The target is a NUDIX domain-containing protein from Alphaproteobacteria, or possibly one domain of it. The binding site combines strands and loops with the edge of a helix. It is rich in basic side chains and also offers nonpolar surface from leucine, valine, methionine and proline.

Target sequence: MRRGGTTRTSCGVVVSDGRQVLLGHATRSVLWDIPKGLAEAGEAFAAAARRELEEETGLRAPAETLHDLGVHAYLRGKDLALFAWRPESMPDPAGLHCRSMMRTPEGRWIPEFDRFAVLPWEEALTRVGRSMARVLAEVRDGPGWPFR

The starting design is a helical minibinder of 76 residues: DDDEILERLKKIIRRVKAELKERFGEILKDPKFAERMDEEFDELMSVDSVEEFEEVLKFFLDLLGLTIESLRELLQ

Predicted complex (target, then binder):
């Protein structure tokens, strides 16, 4: 039986048509990321993933169109709950907008993402952090990946 | 060698993060920024080479609003 501290869960959406993946550039970082964020108290993981997707990109994925990819060990003390979503067509990155803001140490408000890209899987895996790349490759190559 | 240099650099940056959490509570008051800083730190600690570490470190410091000079003062 598990004892000790609490593992937090970040919930994200892999927006993909099977060949390409949507990424956002993390503001002030070398890294790109999928739309994701921590589940709030009492919030179902799928609901958190959809909320973060809308907040960070403006995209609205109907709940019944998400495919559950499971919960994965991600970083120390943090799990990653992932859902796959195929839009009717991959979005034009220029039409996306991140409304989710964070306050910097110097007191400025900046968006979590400052630009977007739709990239082939192999390129996308080179742009995200090592832990995210590991998890994304695992779900892409896993038996539960829904898009071919 | 490069492995020893890399581990020394990582040790220094772990100290920086600890000092930031202890001395600069205002910096980490925003929950989204704090989560972003933690993720960037974990990714920085995962790099395999001095060359990559130095590149990623530049962005990590910029995210925090730090310079090499302010880093020296923090570590005194």
């Amino acid at each position: 039986m598990r004892r000790g501290g609490t593992t937090r869960t970040s919930c994200g959406v892999v927006v993909s048509d099977g060949r390409q993946v949507l990424l956002g550039h993390a503001t002030r970082s070398v890294l790109w990321d999928i739309p994701k964020g921590l589940a709030e108290a009492g919030e179902a993981f799928a609901a958190a993933a959809r909320r973060e997707l809308e907040e960070e990109t403006g995209l609205r994925a109907p709940a019944e169109t998400l495919h559950d990819l499971g919960v994965h060990a991600y970083l120390r003390g943090k799990d990653l709950a992932l859902f796959a979503w195929r839009p009717e067509s991959m979005p034009d990155p220029a039409g996306l907008h991140c409304r989710s803001m964070m306050r910097t140490p110097e007191g400025r408000w900046i968006p979590e993402f400052d630009r977007f890209a739709v990239l082939p899987w192999e390129e996308a895996l080179t742009r995200v952090g090592r832990s995210m790349a590991r998890v994304l490759a695992e779900v892409r190559d896993g038996p539960g990946w829904p898009f071919r | 060698d490069d492995d020893e240099i890399l581990e020394r650099l990582k040790k220094i940056i772990r100290r920086v993060k600890a000092e930031l959490k202890e001395r600069f509570g205002e910096i980490l008051k925003d929950p989204k920024f704090a989560e972003r800083m933690d993720e960037e730190f974990d990714e920085l600690m995962s790099v395999d080479s001095v060359e990559e570490f130095e590149e990623v470190l530049k962005f990590f410091l910029d995210l925090l609003g730090l310079t090499i000079e302010s880093l020296r003062e923090l570590l005194q």

Its second helix makes most of the contacts, with support from the first and third. Every structure and binding outcome here is computed, and none is measured. Each mutant is built on the incumbent, the best design so far, and compared with it.

## Mutant 1: positions 31, 40 and 43

With asparagine in place of Pro31, tyrosine in place of Glu40 and serine in place of Glu43, predicted binding is reduced. All three lie in the binder's second helix. Position 31 makes no steady contact either way, while Tyr40 keeps the hydrogen bond to target Ser29 and adds one to the backbone of target Val30.

Glu43 rests against target Leu31 and Gly129 and hydrogen-bonds to the Arg130 backbone, but the short serine does none of this. Binder Glu35 and Glu39 also each lose a salt bridge. These losses may outweigh the gains, though no substitution is isolated. The starting design remains the incumbent.

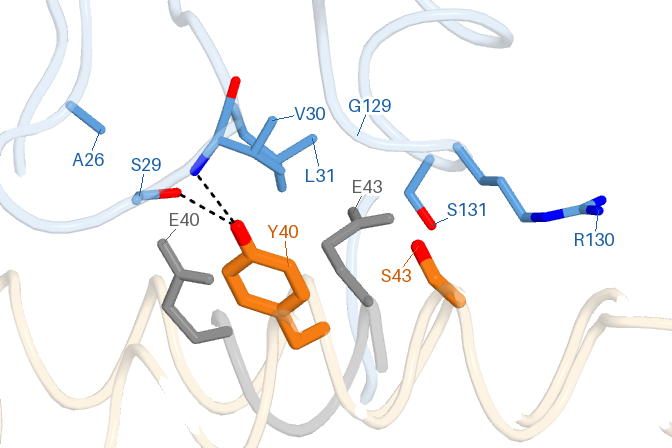
Tyrosine in place of Glu40 and serine in place of Glu43 near target Ser29, Val30, Leu31 and Arg130, with old side chains gray, new ones orange and target residues blue. In every panel, a dashed line is a polar contact in that particular model; only those that persist from model to model count as bonds in the text.

## Mutant 2: position 62

Isoleucine in place of Asp62 leaves predicted binding essentially unchanged. This third-helix aspartate only grazes target Arg28. Ile62 hydrogen-bonds to that arginine through its own backbone, which needs no particular side chain. The incumbent stays.

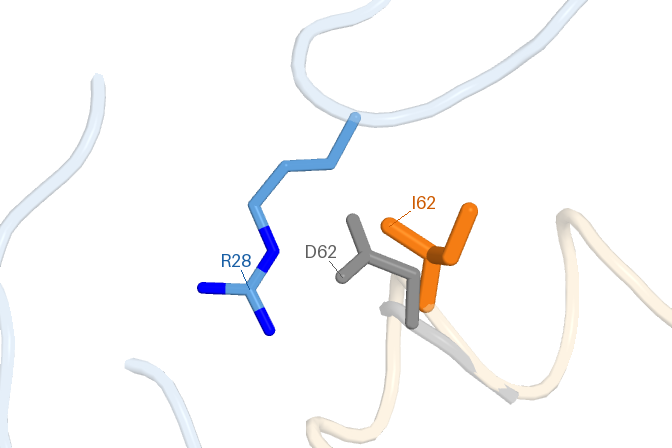
Isoleucine in place of Asp62, beside target Arg28.

## Mutant 3: position 48

With glutamate in place of Asp48, predicted binding is about the same. In the loop before the binder's third helix, the aspartate forms a salt bridge with target Arg130, which the longer glutamate only brushes. That bridge seems dispensable, perhaps because binder Glu52 pairs with the same arginine. Asp48 is retained.

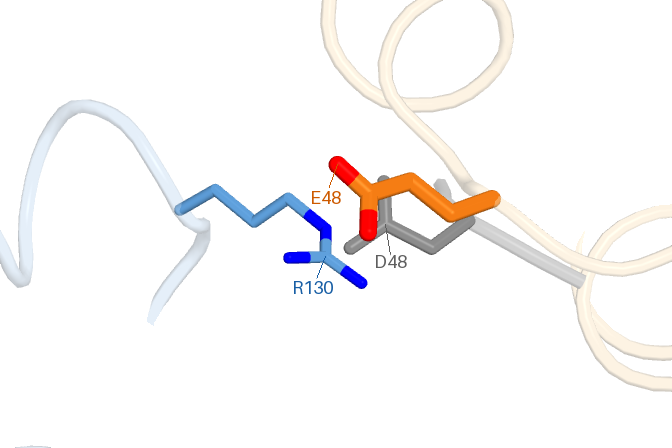
Glutamate in place of Asp48, beside target Arg130.

## Mutant 4: positions 40, 42 and 55

This mutant has aspartate in place of Glu40, glutamate in place of Asp42 and isoleucine in place of Glu55, and predicted binding is improved. In the second helix, Asp40 gives up the hydrogen bond to target Ser29, and Glu42 skims target Leu75 and Arg76 just as the aspartate does. Binder position 55, in the third helix, has no steady contact before or after.

The contacts do not explain the gain. Glutamate favors helices more than aspartate does, but the two swaps run in opposite directions. All three substitutions enter the new incumbent.

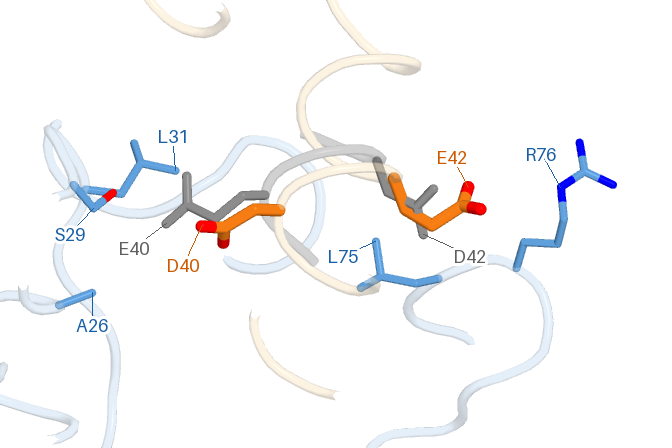
Glutamate in place of Asp42 and aspartate in place of Glu40, with target Ser29, Leu31, Leu75 and Arg76.

## Mutant 5: positions 39 and 63

Tyrosine in place of Glu39, together with glutamate in place of Leu63, reduces predicted binding. Glu39, midway along the second helix, bridges to target Lys36 and Lys78, although it also sits near the like charge of target Asp33. Tyrosine trades those bridges for packing against target Leu31, Asp33, Tyr74 and Gly129, plus hydrogen bonds to the target backbone. In the third helix, Glu63 keeps the leucine's contacts with target Arg28 and adds Ser29.

The added packing may be poor compensation for leaving two lysines without their acidic partner, though position 63 could share the blame. Neither substitution is kept.

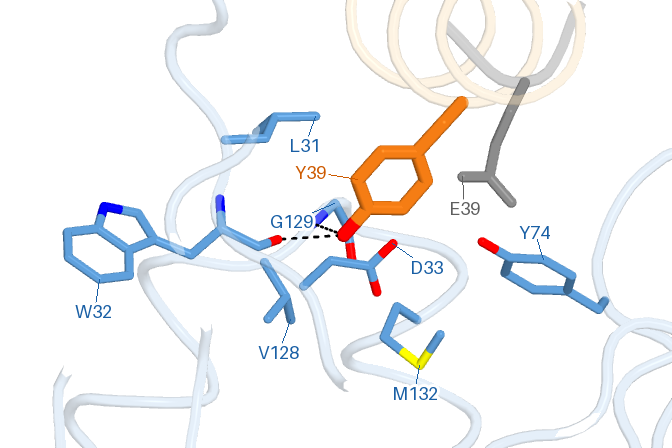
Tyrosine in place of Glu39, among target Leu31, Trp32, Asp33, Tyr74 and Gly129.

## Mutant 6: position 64

Alanine in place of Leu64 makes no real difference to predicted binding. This third-helix leucine lies at the fringe of target Pro105 and Glu106, and alanine still brushes the proline. Binder Leu63 loses its backbone hydrogen bond to target Arg28 at no evident cost. Bulk appears unnecessary here, and the incumbent stands.

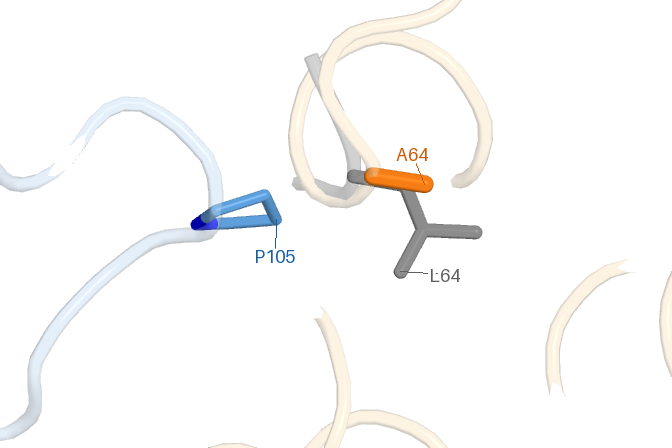
Alanine in place of Leu64, near target Pro105.

## Mutant 7: position 30

Predicted binding is effectively unchanged with glutamate in place of Asp30. Both acids reach from the loop between the binder's first two helices to lie against target Arg103 and hydrogen-bond to its backbone. Glutamate drops the contact with target Met102, but the shared hydrogen bond may be enough. Asp30 stays.

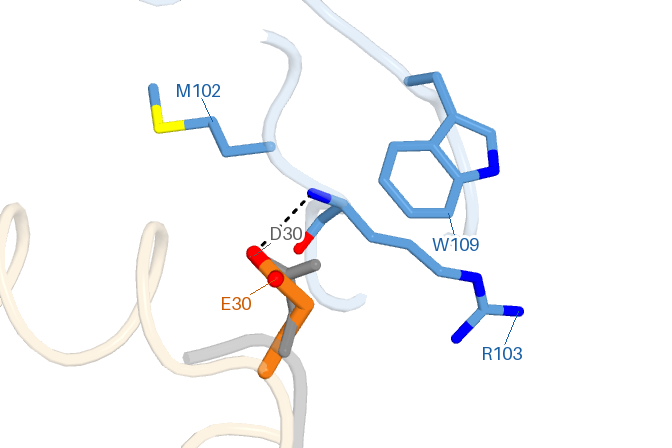
Glutamate in place of Asp30, with target Met102, Arg103 and Trp109.

## Mutant 8: positions 39 and 62

Combining aspartate in place of Glu39 with alanine in place of Asp62 leaves predicted binding level with the incumbent's. Asp39 preserves the salt bridges to target Lys36 and Lys78 and the packing on Leu75, and it no longer crowds target Asp33. Ala62 loses a backbone hydrogen bond that position 62 makes to target Arg28 in the incumbent. Charge seems to matter more than length at position 39. Neither substitution is adopted.

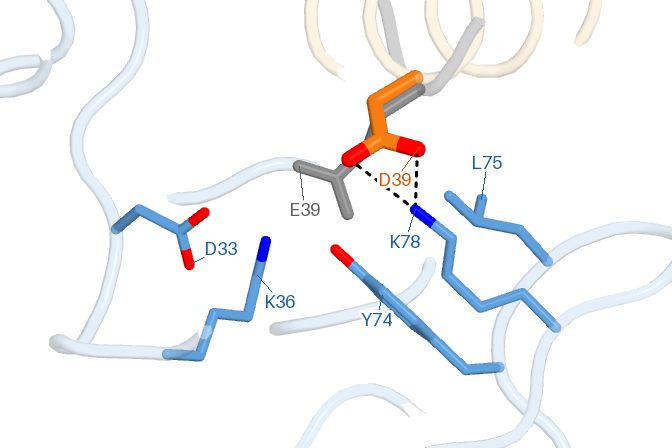
Aspartate in place of Glu39, with target Asp33, Lys36, Tyr74, Leu75 and Lys78.

## Mutant 9: positions 63 and 64

With tryptophan in place of Leu63 and arginine in place of Leu64, predicted binding is greatly reduced. Trp63 loses the backbone hydrogen bond to target Arg28 but extends its packing to target Met102, Thr104 and Ile110. Arg64 makes no steady contact.

A broader footprint is no guarantee of a better fit. The large ring may be hard to accommodate, or a charge at position 64 may disturb the binder's own helix packing. The incumbent keeps both leucines.

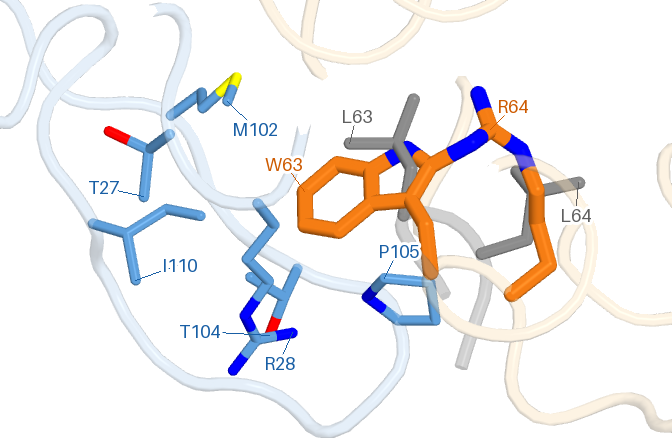
Tryptophan in place of Leu63 and arginine in place of Leu64, with target Arg28, Met102, Thr104, Pro105 and Ile110.

## Mutant 10: positions 33 and 39

Lysine in place of Phe33 and glutamine in place of Glu39 together reduce predicted binding. Early in the second helix, Phe33 covers the target stretch from Met102 to Pro105, whereas lysine only hydrogen-bonds to the Arg103 backbone. Binder Ile27 and Asp30 lose their packing on that stretch too. Neutral Gln39 makes a hydrogen bond to target Lys36 but neither salt bridge.

Losing either the aromatic cover or the negative charge could account for the decline. Both substitutions are dropped.

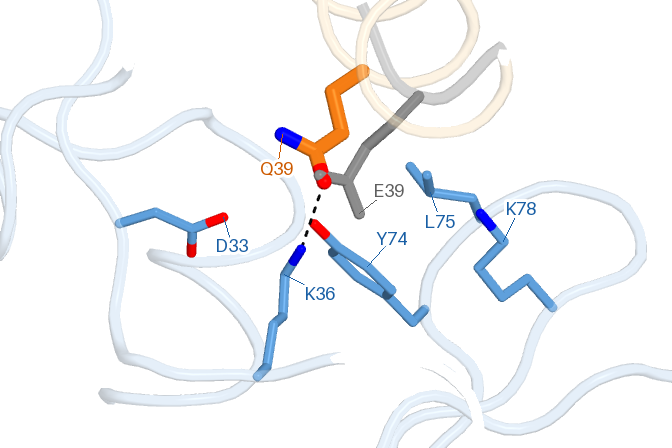
Glutamine in place of Glu39, with target Asp33, Lys36, Tyr74, Leu75 and Lys78.

## Mutant 11: positions 42 and 64

Predicted binding is sharply reduced by methionine in place of Glu42 with glutamate in place of Leu64. Met42 turns a glancing contact with target Leu75 into packing, while Glu64 only skirts target Pro105. Binder Ile27 loses that proline, and Leu63 loses its backbone hydrogen bond to target Arg28.

These modest shifts hardly explain so large a fall. Position 64 tolerates alanine, yet both mutants with a charge there fare badly, suggesting that it needs to stay nonpolar. Each carries a second substitution, so this remains an inference. The incumbent holds.

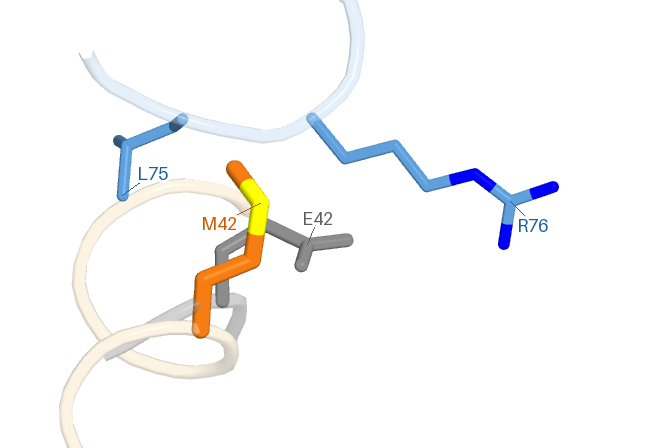
Methionine in place of Glu42, beside target Leu75 and Arg76.

## Mutant 12: position 28

With methionine in place of Leu28, predicted binding is essentially unchanged. The leucine, in the binder's first helix, has no steady target contact, while the flexible methionine reaches target Pro105. Binder Ile27 and Phe33 already cover that proline, so further packing may add little. Leu28 remains.

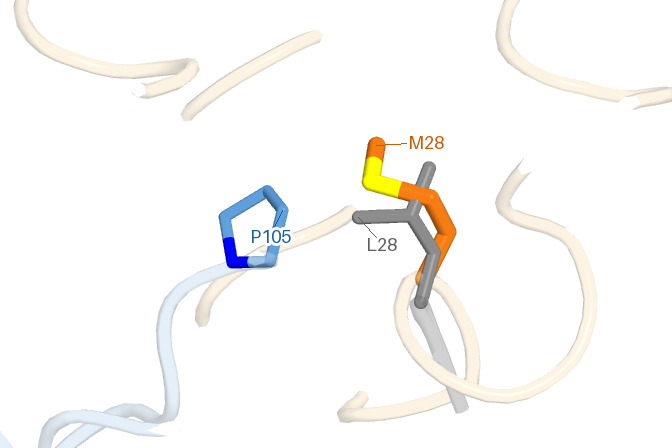
Methionine in place of Leu28, beside target Pro105.

## Mutant 13: positions 43 and 46

Lysine in place of Glu43, paired with glutamate in place of Ser46, improves predicted binding. Both sit late in the second helix. Lys43 gives up the contacts with target Gly129 and Arg130 and lies along target Val30 and Leu31, nonpolar residues that suit its long hydrocarbon stem. Glu46 keeps the serine's backbone hydrogen bond to target Arg130, adds one to the arginine's own backbone and packs against it.

Position 46 thus appears to take over at Arg130 while position 43 still covers Leu31, unlike the earlier serine. Binder Glu52 loses its bridge to Arg130 in this model. The pair forms the new incumbent, with the credit undivided.

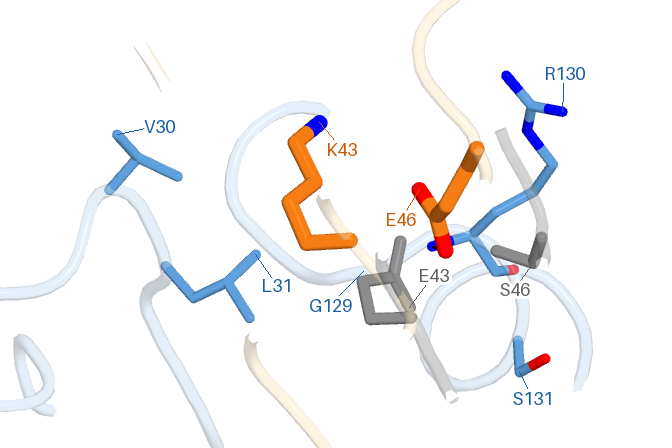
Lysine in place of Glu43 and glutamate in place of Ser46, with target Val30, Leu31, Gly129, Arg130 and Ser131.

## Mutant 14: position 46

Histidine in place of Glu46 leaves predicted binding about where it is. The ring packs against target Arg130 without the glutamate's hydrogen bonds. Elsewhere, binder Lys32 gains a salt bridge to target Glu112, while Phe33 loses touch with target Met102 and Arg103. Packing on the arginine may matter more than charge or hydrogen bonding here, although these distant shifts blur the comparison. Glu46 is retained.

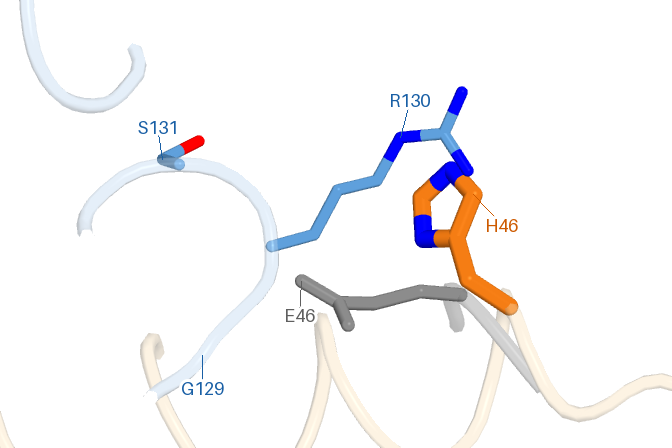
Histidine in place of Glu46, with target Gly129, Arg130 and Ser131.

## Mutant 15: position 56

Predicted binding is improved with leucine in place of Val56. From the third helix, valine touches target Val30, whereas the longer leucine reaches target Leu31. Binder Lys43 leaves target Val30 and forms a salt bridge with target Asp33, and Glu39 regains packing on target Leu75.

Leucine probably fits this nonpolar loop better, and it also favors a helix more than valine does. The gain belongs to this single substitution, and the mutant becomes the incumbent.

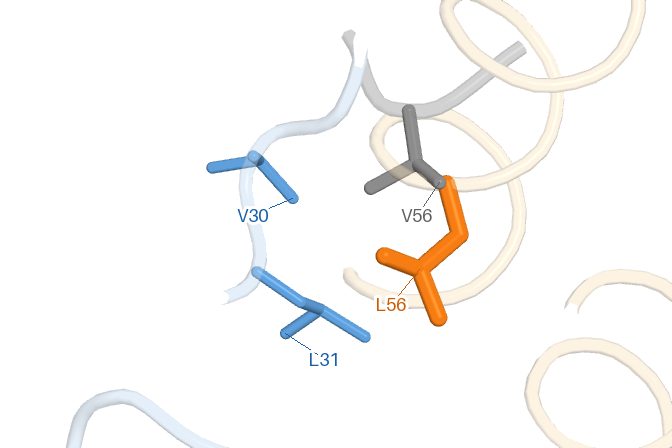
Leucine in place of Val56, beside target Val30 and Leu31.

## Mutant 16: positions 27, 30 and 48

With alanine in place of Ile27, asparagine in place of Asp30 and glutamate in place of Asp48, predicted binding shows no clear change. Ala27, in the first helix, still touches target Pro105. Asn30 loses target Met102 but keeps the hydrogen bond to the Arg103 backbone, which needs no charge. Glu48 this time maintains the salt bridge to target Arg130, and binder Lys32 gains bridges to target Glu55 and Glu112. The substituted positions appear tolerant, and the incumbent stays.

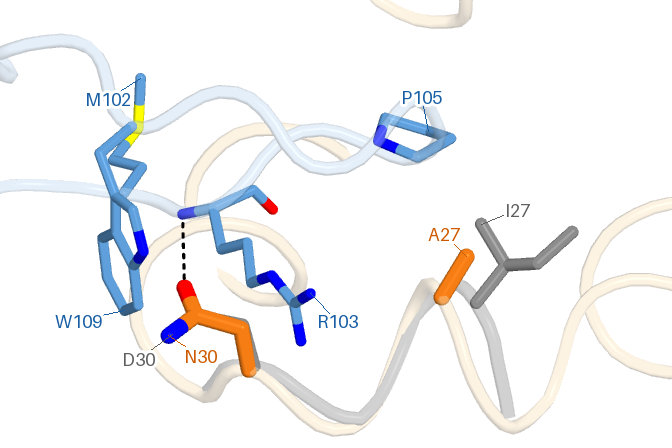
Asparagine in place of Asp30 and alanine in place of Ile27, with target Met102, Arg103, Pro105 and Trp109.

## The final design

The best design is mutant 15, which carries Asp40, Glu42, Lys43, Glu46, Ile55 and Leu56. Its predicted binding is greatly improved over the starting design, and its interface is modelled with confidence.

Final sequence: DDDEILERLKKIIRRVKAELKERFGEILKDPKFAERMDEDFEKLMEVDSVEEFEILLKFFLDLLGLTIESLRELLQ

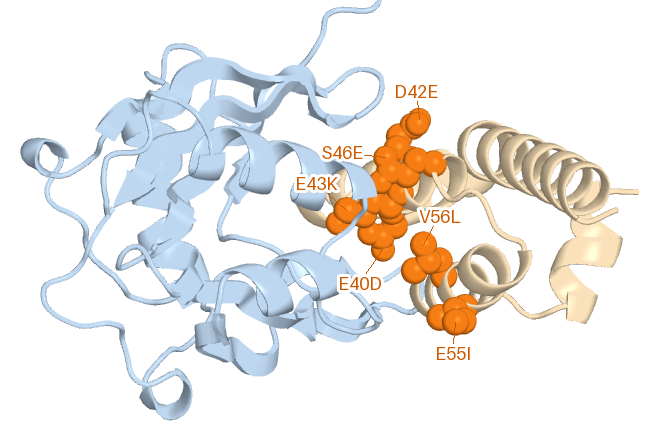
The whole final complex, with the target pale blue, the binder pale orange and the side chains that differ from the start shown as orange spheres.

## What the target wants

The predictions favor a binder that answers the target's basic residues with acids and covers its nonpolar patches. Binder position 39 suits glutamate or aspartate, facing target Lys36 and Lys78. Binder Glu35 pairs with target Arg8 and Lys78, and Asp48 and Glu52 with target Arg130. Binder Phe33 covers target Met102 to Pro105, while Leu56 and Phe59 cover the loop from target Ser29 to Leu31. Glu35, Glu52 and Phe59 are never varied, so their importance rests on modelled contacts alone.

Leucine at binder position 56 has the clearest individual support. Position 43 appears to suit a long side chain, with lysine reaching both Leu31 and Asp33 on the target. Position 46 accepts glutamate or histidine against target Arg130, and positions 27, 28, 30, 48 and 62 tolerate the alternatives tried.

The predictions disfavor mutants that remove the charge at position 39, put lysine at 33, shorten 43 to serine, replace Leu63 with tryptophan or glutamate, or place a charge at 64. Each of these warnings comes from combined substitutions, so none is isolated. Extra contacts alone do not reliably improve predicted binding, especially when they come at the expense of charge pairing or nonpolar cover.